Scientist: The target is a DUF4440 domain-containing protein from Mycolicibacterium, possibly just one domain of it, and the binder is a nanobody.

Target: MADELFDVLIALEHRGWQSLCDGTGGDFCRDVLAEDVLLELGDGVIMDRVALTQTLGATQARMPPWTGYQIAGAHLLSVGAKAAAVEYIGTGYPGGGDPAFVATVCSVYRRTGRDWKLVLCRHTG

Starting nanobody: QVQLVESGGGLVQAGGSLRLSCAASGLTFSLANMGWFRQAPGKEREFVAAISRSGSTYYADSVKGRFTISRDNSKNTQYLQMNSLKPEDTAVYYCAADVGKWWFYLGTKIYWGQGTQVTVSS

The two are predicted to dock like this:
Amino acid sequence: MADELFDVLIALEHRGWQSLCDGTGGDFCRDVLAEDVLLELGDGVIMDRVALTQTLGATQARMPPWTGYQIAGAHLLSVGAKAAAVEYIGTGYPGGGDPAFVATVCSVYRRTGRDWKLVLCRHTG
Amino acid sequence: QVQLVESGGGLVQAGGSLRLSCAASGLTFSLANMGWFRQAPGKEREFVAAISRSGSTYYADSVKGRFTISRDNSKNTQYLQMNSLKPEDTAVYYCAADVGKWWFYLGTKIYWGQGTQVTVSS
């Protein structure tokens, strides 16, 4: 049960990071974001569902995609029957030779029916 | 107050060249990631080129090999050299700056210039 929940949630996190590598952000936002989602970036930027969908779901070319990412040290935090969080260190690799983007990430999910939806993602560091 | 002022746009025949400039004020230029975006009539604004605070360059596939971005931190200015221009390059070109950690990849607080028109006739 807990191992299955961990696998489900970390797969959703992989979808989010992968979307910056392959341009699938529109699908990710549609399938995974809760209506009330907030992403809190470590530099004080806060994005709601509208901002996230506009940024990740844009059909026009943005920056060339990342060449890769890593998720390390992930673990599950059970909150309740319909709420759980995962915490990990995420790394994104830009393609131009700039330093990697590194963050400690805490993502909180809420279950609605059979689906888990992201309600809060907070980056620190 | 951040201000980005573009110059160098104009009318040019296909195959020609133009050099755009963007002078920045109101920010610490050496800490900014700088870029160019463009918007053709009836289309969404799209990425053209970027030069990071570390000097790394990024280009949209449609302009690779034809456009060159550069920056001069002593003049708080970035440049876009546009060679081998095509009619599909016709657009308003916008200077952009972002000082955030994720900059143009995920930033919602990009500073924009007013734009400069580039028109490429056949």

What is the site like?

Colleague: It combines nonpolar strand residues, including L41, M47 and F101, with a helix and loops bearing M63, W66 and D98. The binder meets it mainly through CDR2 and CDR3, and we number each chain sequentially. All structures and binding outcomes here are predictions, with no measurements behind them.

Scientist: The binder's S54, in CDR2, hydrogen-bonds to target D98. Would S54K strengthen binding?

Colleague: No, it is predicted to weaken sharply, with no reliable bound arrangement. Lysine complements aspartate in charge, but may be too long for this spot.

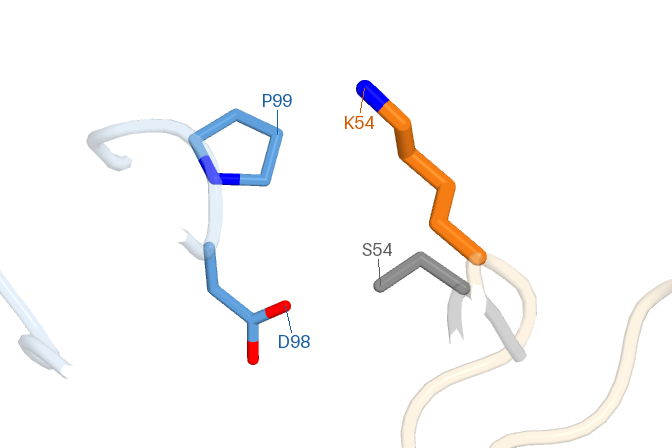
S54K near target D98 and P99, with the old side chain gray, the new one orange and target residues blue. These views use one predicted model apiece and draw its polar contacts as dashes; the text counts only contacts that most of the models share.

Scientist: In CDR3, Y105 lies against target M63, W66, P94 and F101. Does Y105W leave binding intact?

Colleague: No, predicted binding is badly impaired, and the complex becomes uncertain. The larger ring probably overfills the space.

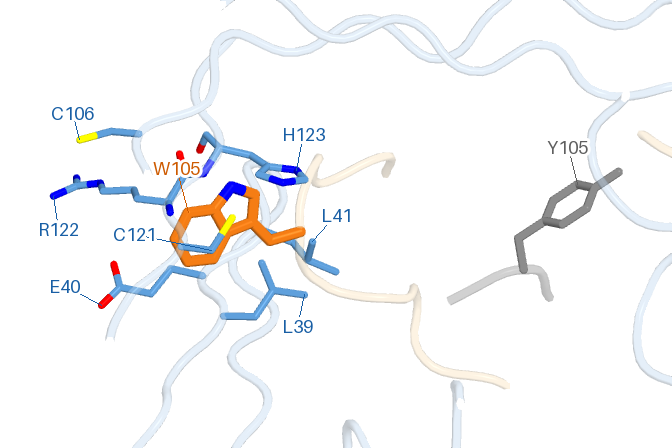
Y105W overlaid on the earlier pose, with target L39, L41 and H123.

Scientist: Its neighbor F104 touches target M63. Is F104Y tolerated without loss of affinity?

Colleague: No, much of the predicted affinity goes, along with any dependable pose. The added hydroxyl may be costly to bury beside methionine.

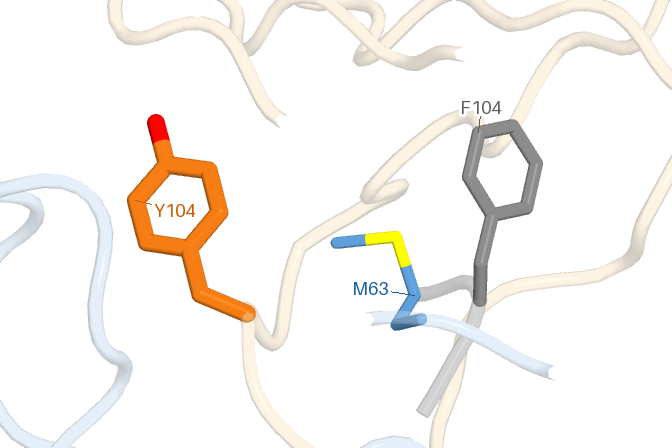
F104Y overlaid on the earlier pose, with target M63.

Scientist: Y58 in CDR2 contacts target M63, P64 and G96 and hydrogen-bonds to D98. Would Y58R make binding stronger?

Colleague: No, it comes out far weaker in the prediction, without a convincing fit. Arginine can bond to aspartate, but likely cannot replace the ring's packing.

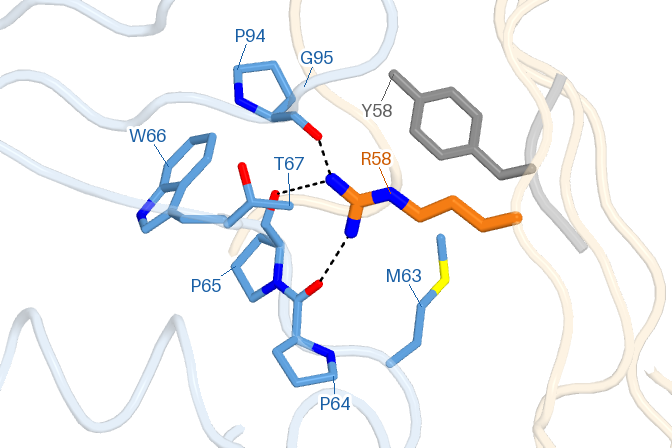
Y58R with target M63, P64, W66 and P94.

Scientist: Back to the binder's Y105, among those nonpolar target residues. Does Y105D preserve binding?

Colleague: No, modelled binding falls steeply and its geometry is unresolved. Aspartate brings charge to a greasy patch. Together with the tryptophan result, this suggests that both size and chemistry matter here.

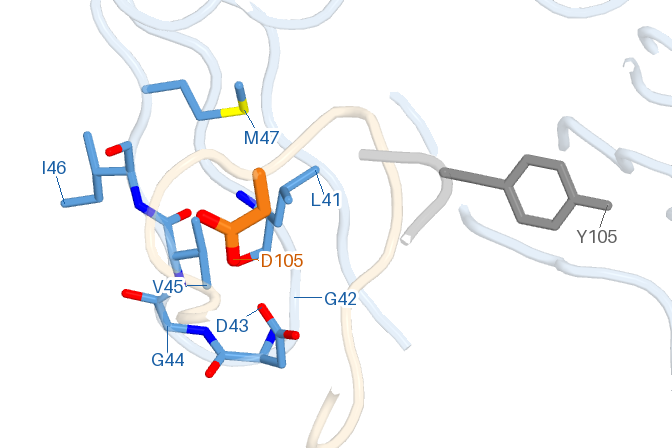
Y105D overlaid on the earlier pose, with target L41, D43, V45 and M47.

Scientist: S52 in CDR2 also hydrogen-bonds to target D98. Is S52G tolerated?

Colleague: No, the expected loss is large, and no trustworthy pose emerges. Glycine removes the hydroxyl, which probably helps anchor the loop.

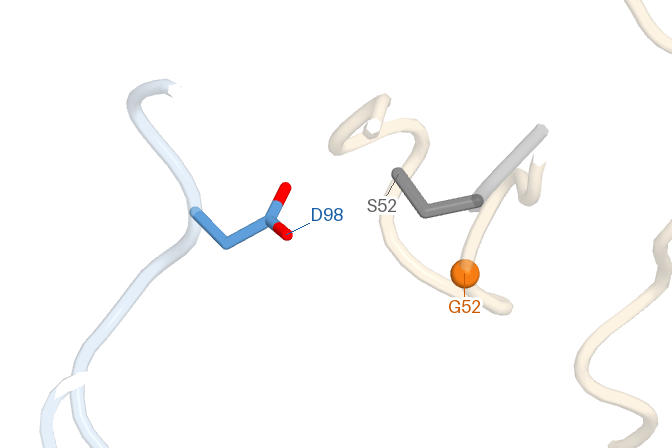
S52G with target D98.

Scientist: Nearby, the binder's S56 hydrogen-bonds to the backbone of target G96. Would S56G tighten binding?

Colleague: Yes, it is predicted to get stronger, so this candidate becomes the working design. The binder's G56 backbone bonds to target D98, and its T57 forms a backbone-to-backbone bond with target G96, though S54 lets go of D98. Glycine's small size and flexibility may let the two loops settle together.

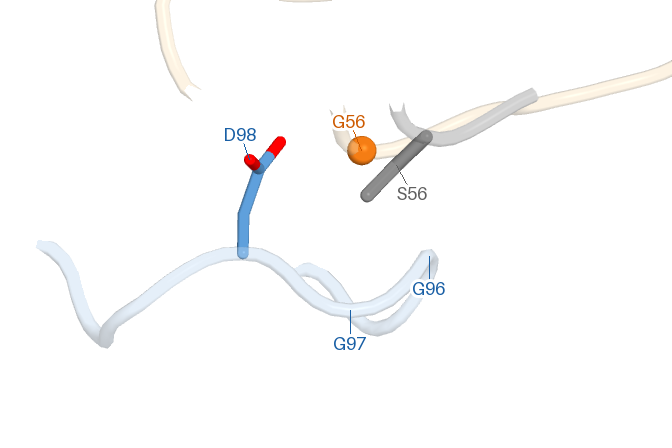
S56G with target G96, G97 and D98.

Scientist: G100 in CDR3 only grazes target D43. Does adding G100A leave binding intact?

Colleague: No, computed binding is severely impaired, with no clear placement. So slight a contact doesn't explain that; perhaps the loop needs a backbone shape that favors glycine.

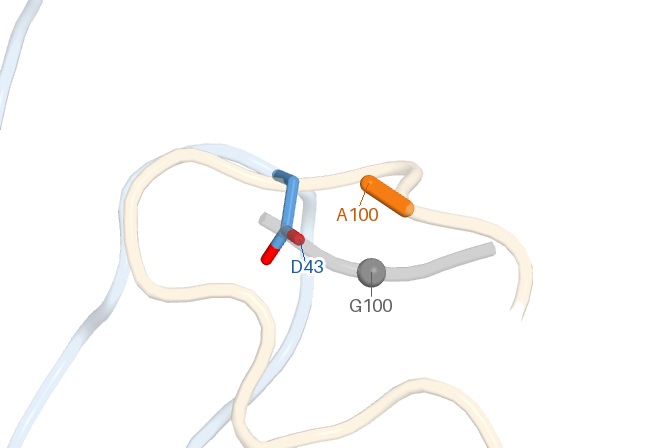
G100A overlaid on the earlier pose, with target D43.

Scientist: T108 in CDR3 rests against target V45 and M47. Can affinity withstand T108M?

Colleague: No, predicted affinity drops. Methionine keeps V45 but loses M47. The binder's F37 gains target A61 and its F104 gains W66 and P94, but its F47 leaves R62 and its K101 loses hydrogen bonds to the backbone of V102 and G125. The longer side chain seems to shift the binder at the expense of those bonds.

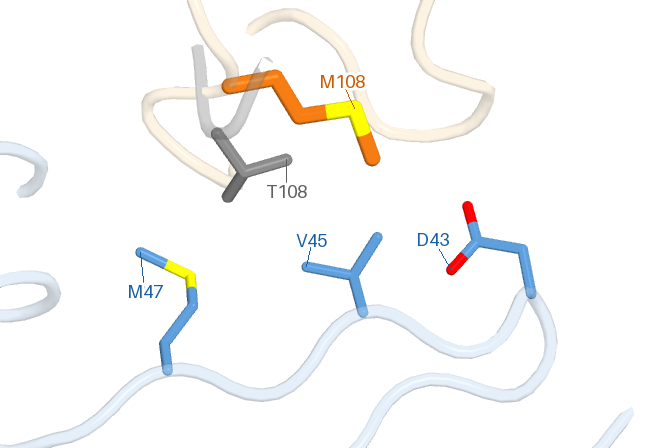
T108M with target D43, V45 and M47.

Scientist: Would G100I, at that glycine skimming target D43, strengthen binding?

Colleague: No, the prediction is far weaker, with no credible complex. As with alanine, a side chain here may distort CDR3.

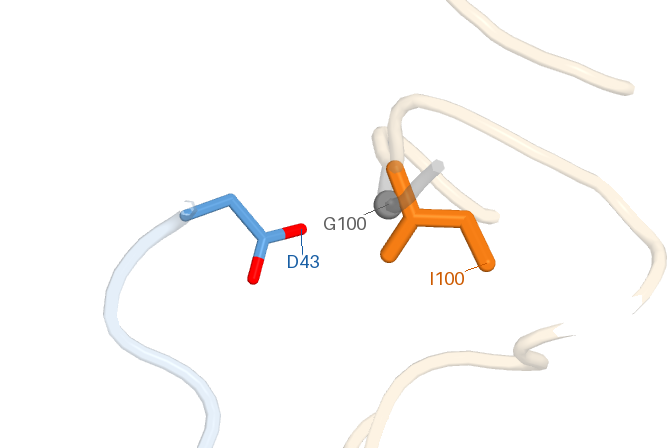
G100I overlaid on the earlier pose, with target D43.

Scientist: The binder's G56 bonds to target D98 through its backbone. Does binding survive G56L?

Colleague: No, it suffers heavily in the model, and the pose becomes doubtful. Leucine probably obstructs the close approach that glycine allows.

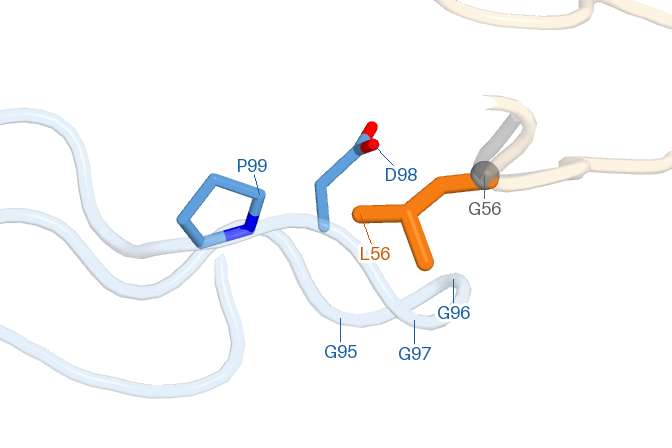
G56L overlaid on the earlier pose, with target G95 through P99.

Scientist: L106 in CDR3 now touches target L41 and T55, with a backbone hydrogen bond to T55. Is L106F tolerated?

Colleague: Yes, and predicted affinity even improves, so the working design now carries S56G+L106F. The ring contacts target L41, M47, T55 and L56, although the backbone bond goes. The binder's Y105 gains a hydrogen bond to the backbone of target P64, while its T108 and K109 bond to D43 and its backbone, respectively. The broader side chain may fill this patch better and reseat CDR3.

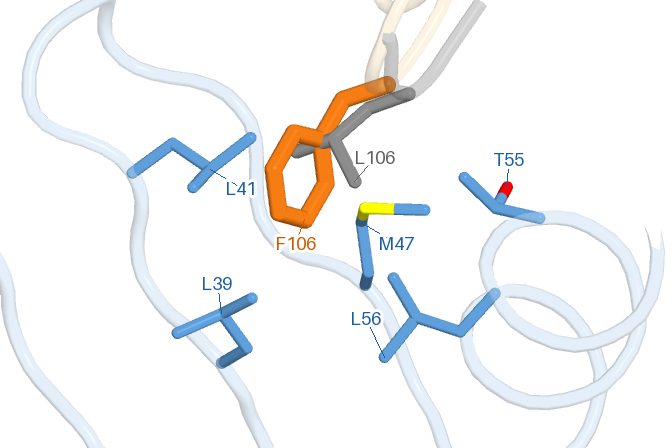
L106F with target L41, M47, T55 and L56.

Scientist: Would S52K, replacing that serine bonded to target D98, give stronger binding?

Colleague: No, it is expected to be much weaker, with no settled pose. Since glycine also fares poorly, the position seems to need a short hydrogen-bond donor.

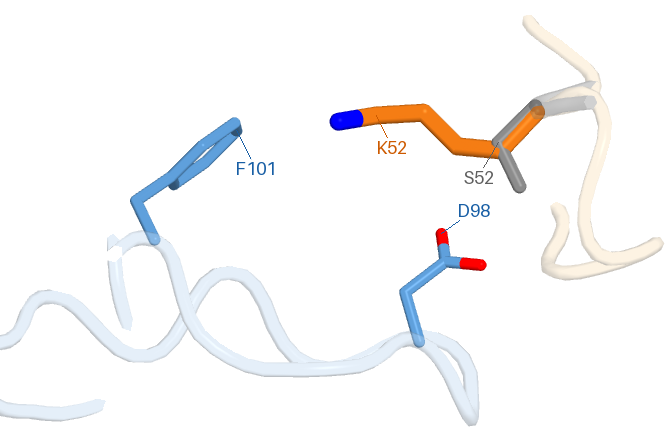
S52K overlaid on the earlier pose, with target D98 and F101.

Scientist: The binder's F106 covers target L41, M47, T55 and L56. Does F106H leave binding intact?

Colleague: Yes, predicted binding is essentially untouched, and the working design keeps phenylalanine. Histidine contacts target L20 instead, and the binder's T108 and K109 lose their bonds to D43. The contacts don't explain the even result, but those bonds may be dispensable.

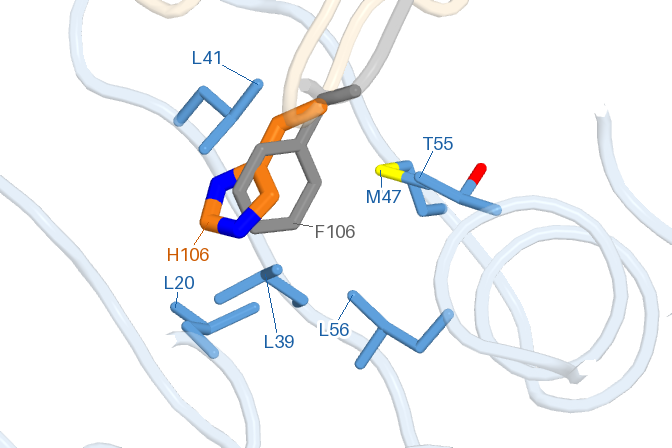
F106H with target L20, L41, M47, T55 and L56.

Scientist: The binder's Y58 now spans target M63, P64, P94, G95, G96 and D98, hydrogen-bonding to D98 and the G95 backbone. Is Y58H tolerated?

Colleague: No, predicted affinity is lost. Histidine retains M63, P94 and the D98 bond but gives up the rest. The binder's T108 and K109 release target D43, which its K101 now touches. The smaller ring likely does only part of tyrosine's job.

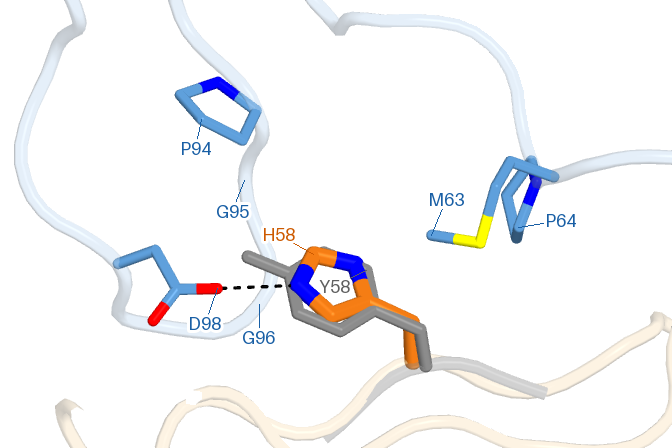
Y58H with target M63, P64, P94 and D98.

Scientist: Would Y58K, at that same tyrosine, improve binding?

Colleague: No, computed binding weakens greatly, and the binder has no well-defined position. As with arginine, positive charge near target D98 apparently cannot make up for the ring.

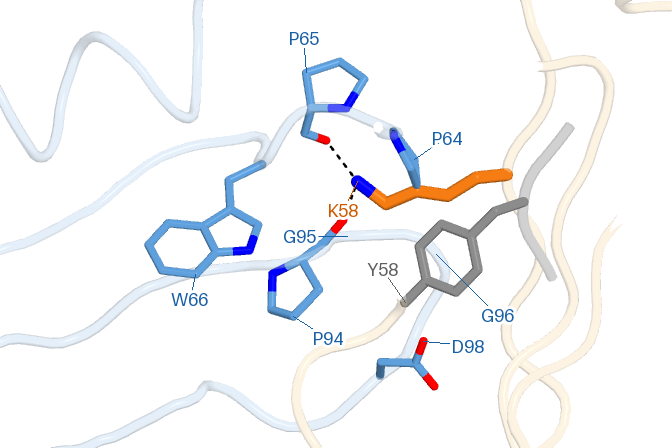
Y58K with target P64, P94, G96 and D98.

Scientist: And does Y58S, which keeps a hydroxyl there, preserve binding?

Colleague: No, the predicted loss is large, with the pose left uncertain. Serine is probably too short to reach tyrosine's partners. Histidine, the only aromatic replacement, does the least harm.

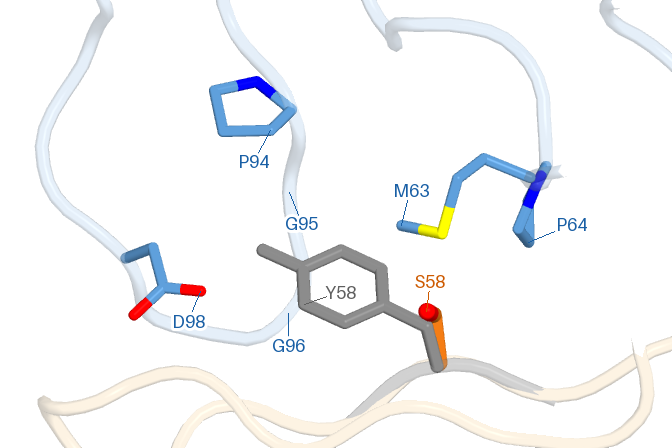
Y58S overlaid on the earlier pose, with target M63, P64, P94 and D98.

Scientist: Which design is best overall?

Colleague: The one with S56G+L106F. It is predicted to bind far better than the starting nanobody, though confidence in its modelled interface is only moderate.

Final nanobody: QVQLVESGGGLVQAGGSLRLSCAASGLTFSLANMGWFRQAPGKEREFVAAISRSGGTYYADSVKGRFTISRDNSKNTQYLQMNSLKPEDTAVYYCAADVGKWWFYFGTKIYWGQGTQVTVSS

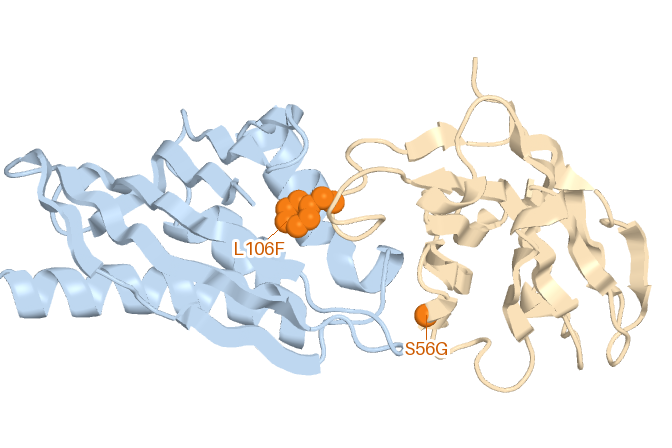
The final complex, with the target pale blue, the binder pale orange and the substituted positions as orange spheres.

Scientist: So what does this target want from a binder?

Colleague: The predictions favor well-fitted aromatic rings on its nonpolar surface. The binder's Y58 and Y105 both reach target M63 and P94 while also making hydrogen bonds, and F104 adds to the M63 contact. Position 106 prefers phenylalanine to leucine near target L41 and M47, with histidine about as good. The binder's F47, W102 and W103 also pack at the interface, and its K101 bonds to the target backbone, but these remain untested.

Around target G96 and D98, the predictions favor a short donor at binder position 52 and glycine at 56. In CDR3, they favor keeping G100 and T108. They argue against long positive side chains at 52, 54 or 58 despite the nearby aspartate, against shrinking Y58, against a hydroxyl on F104, and against extra bulk or negative charge at 105.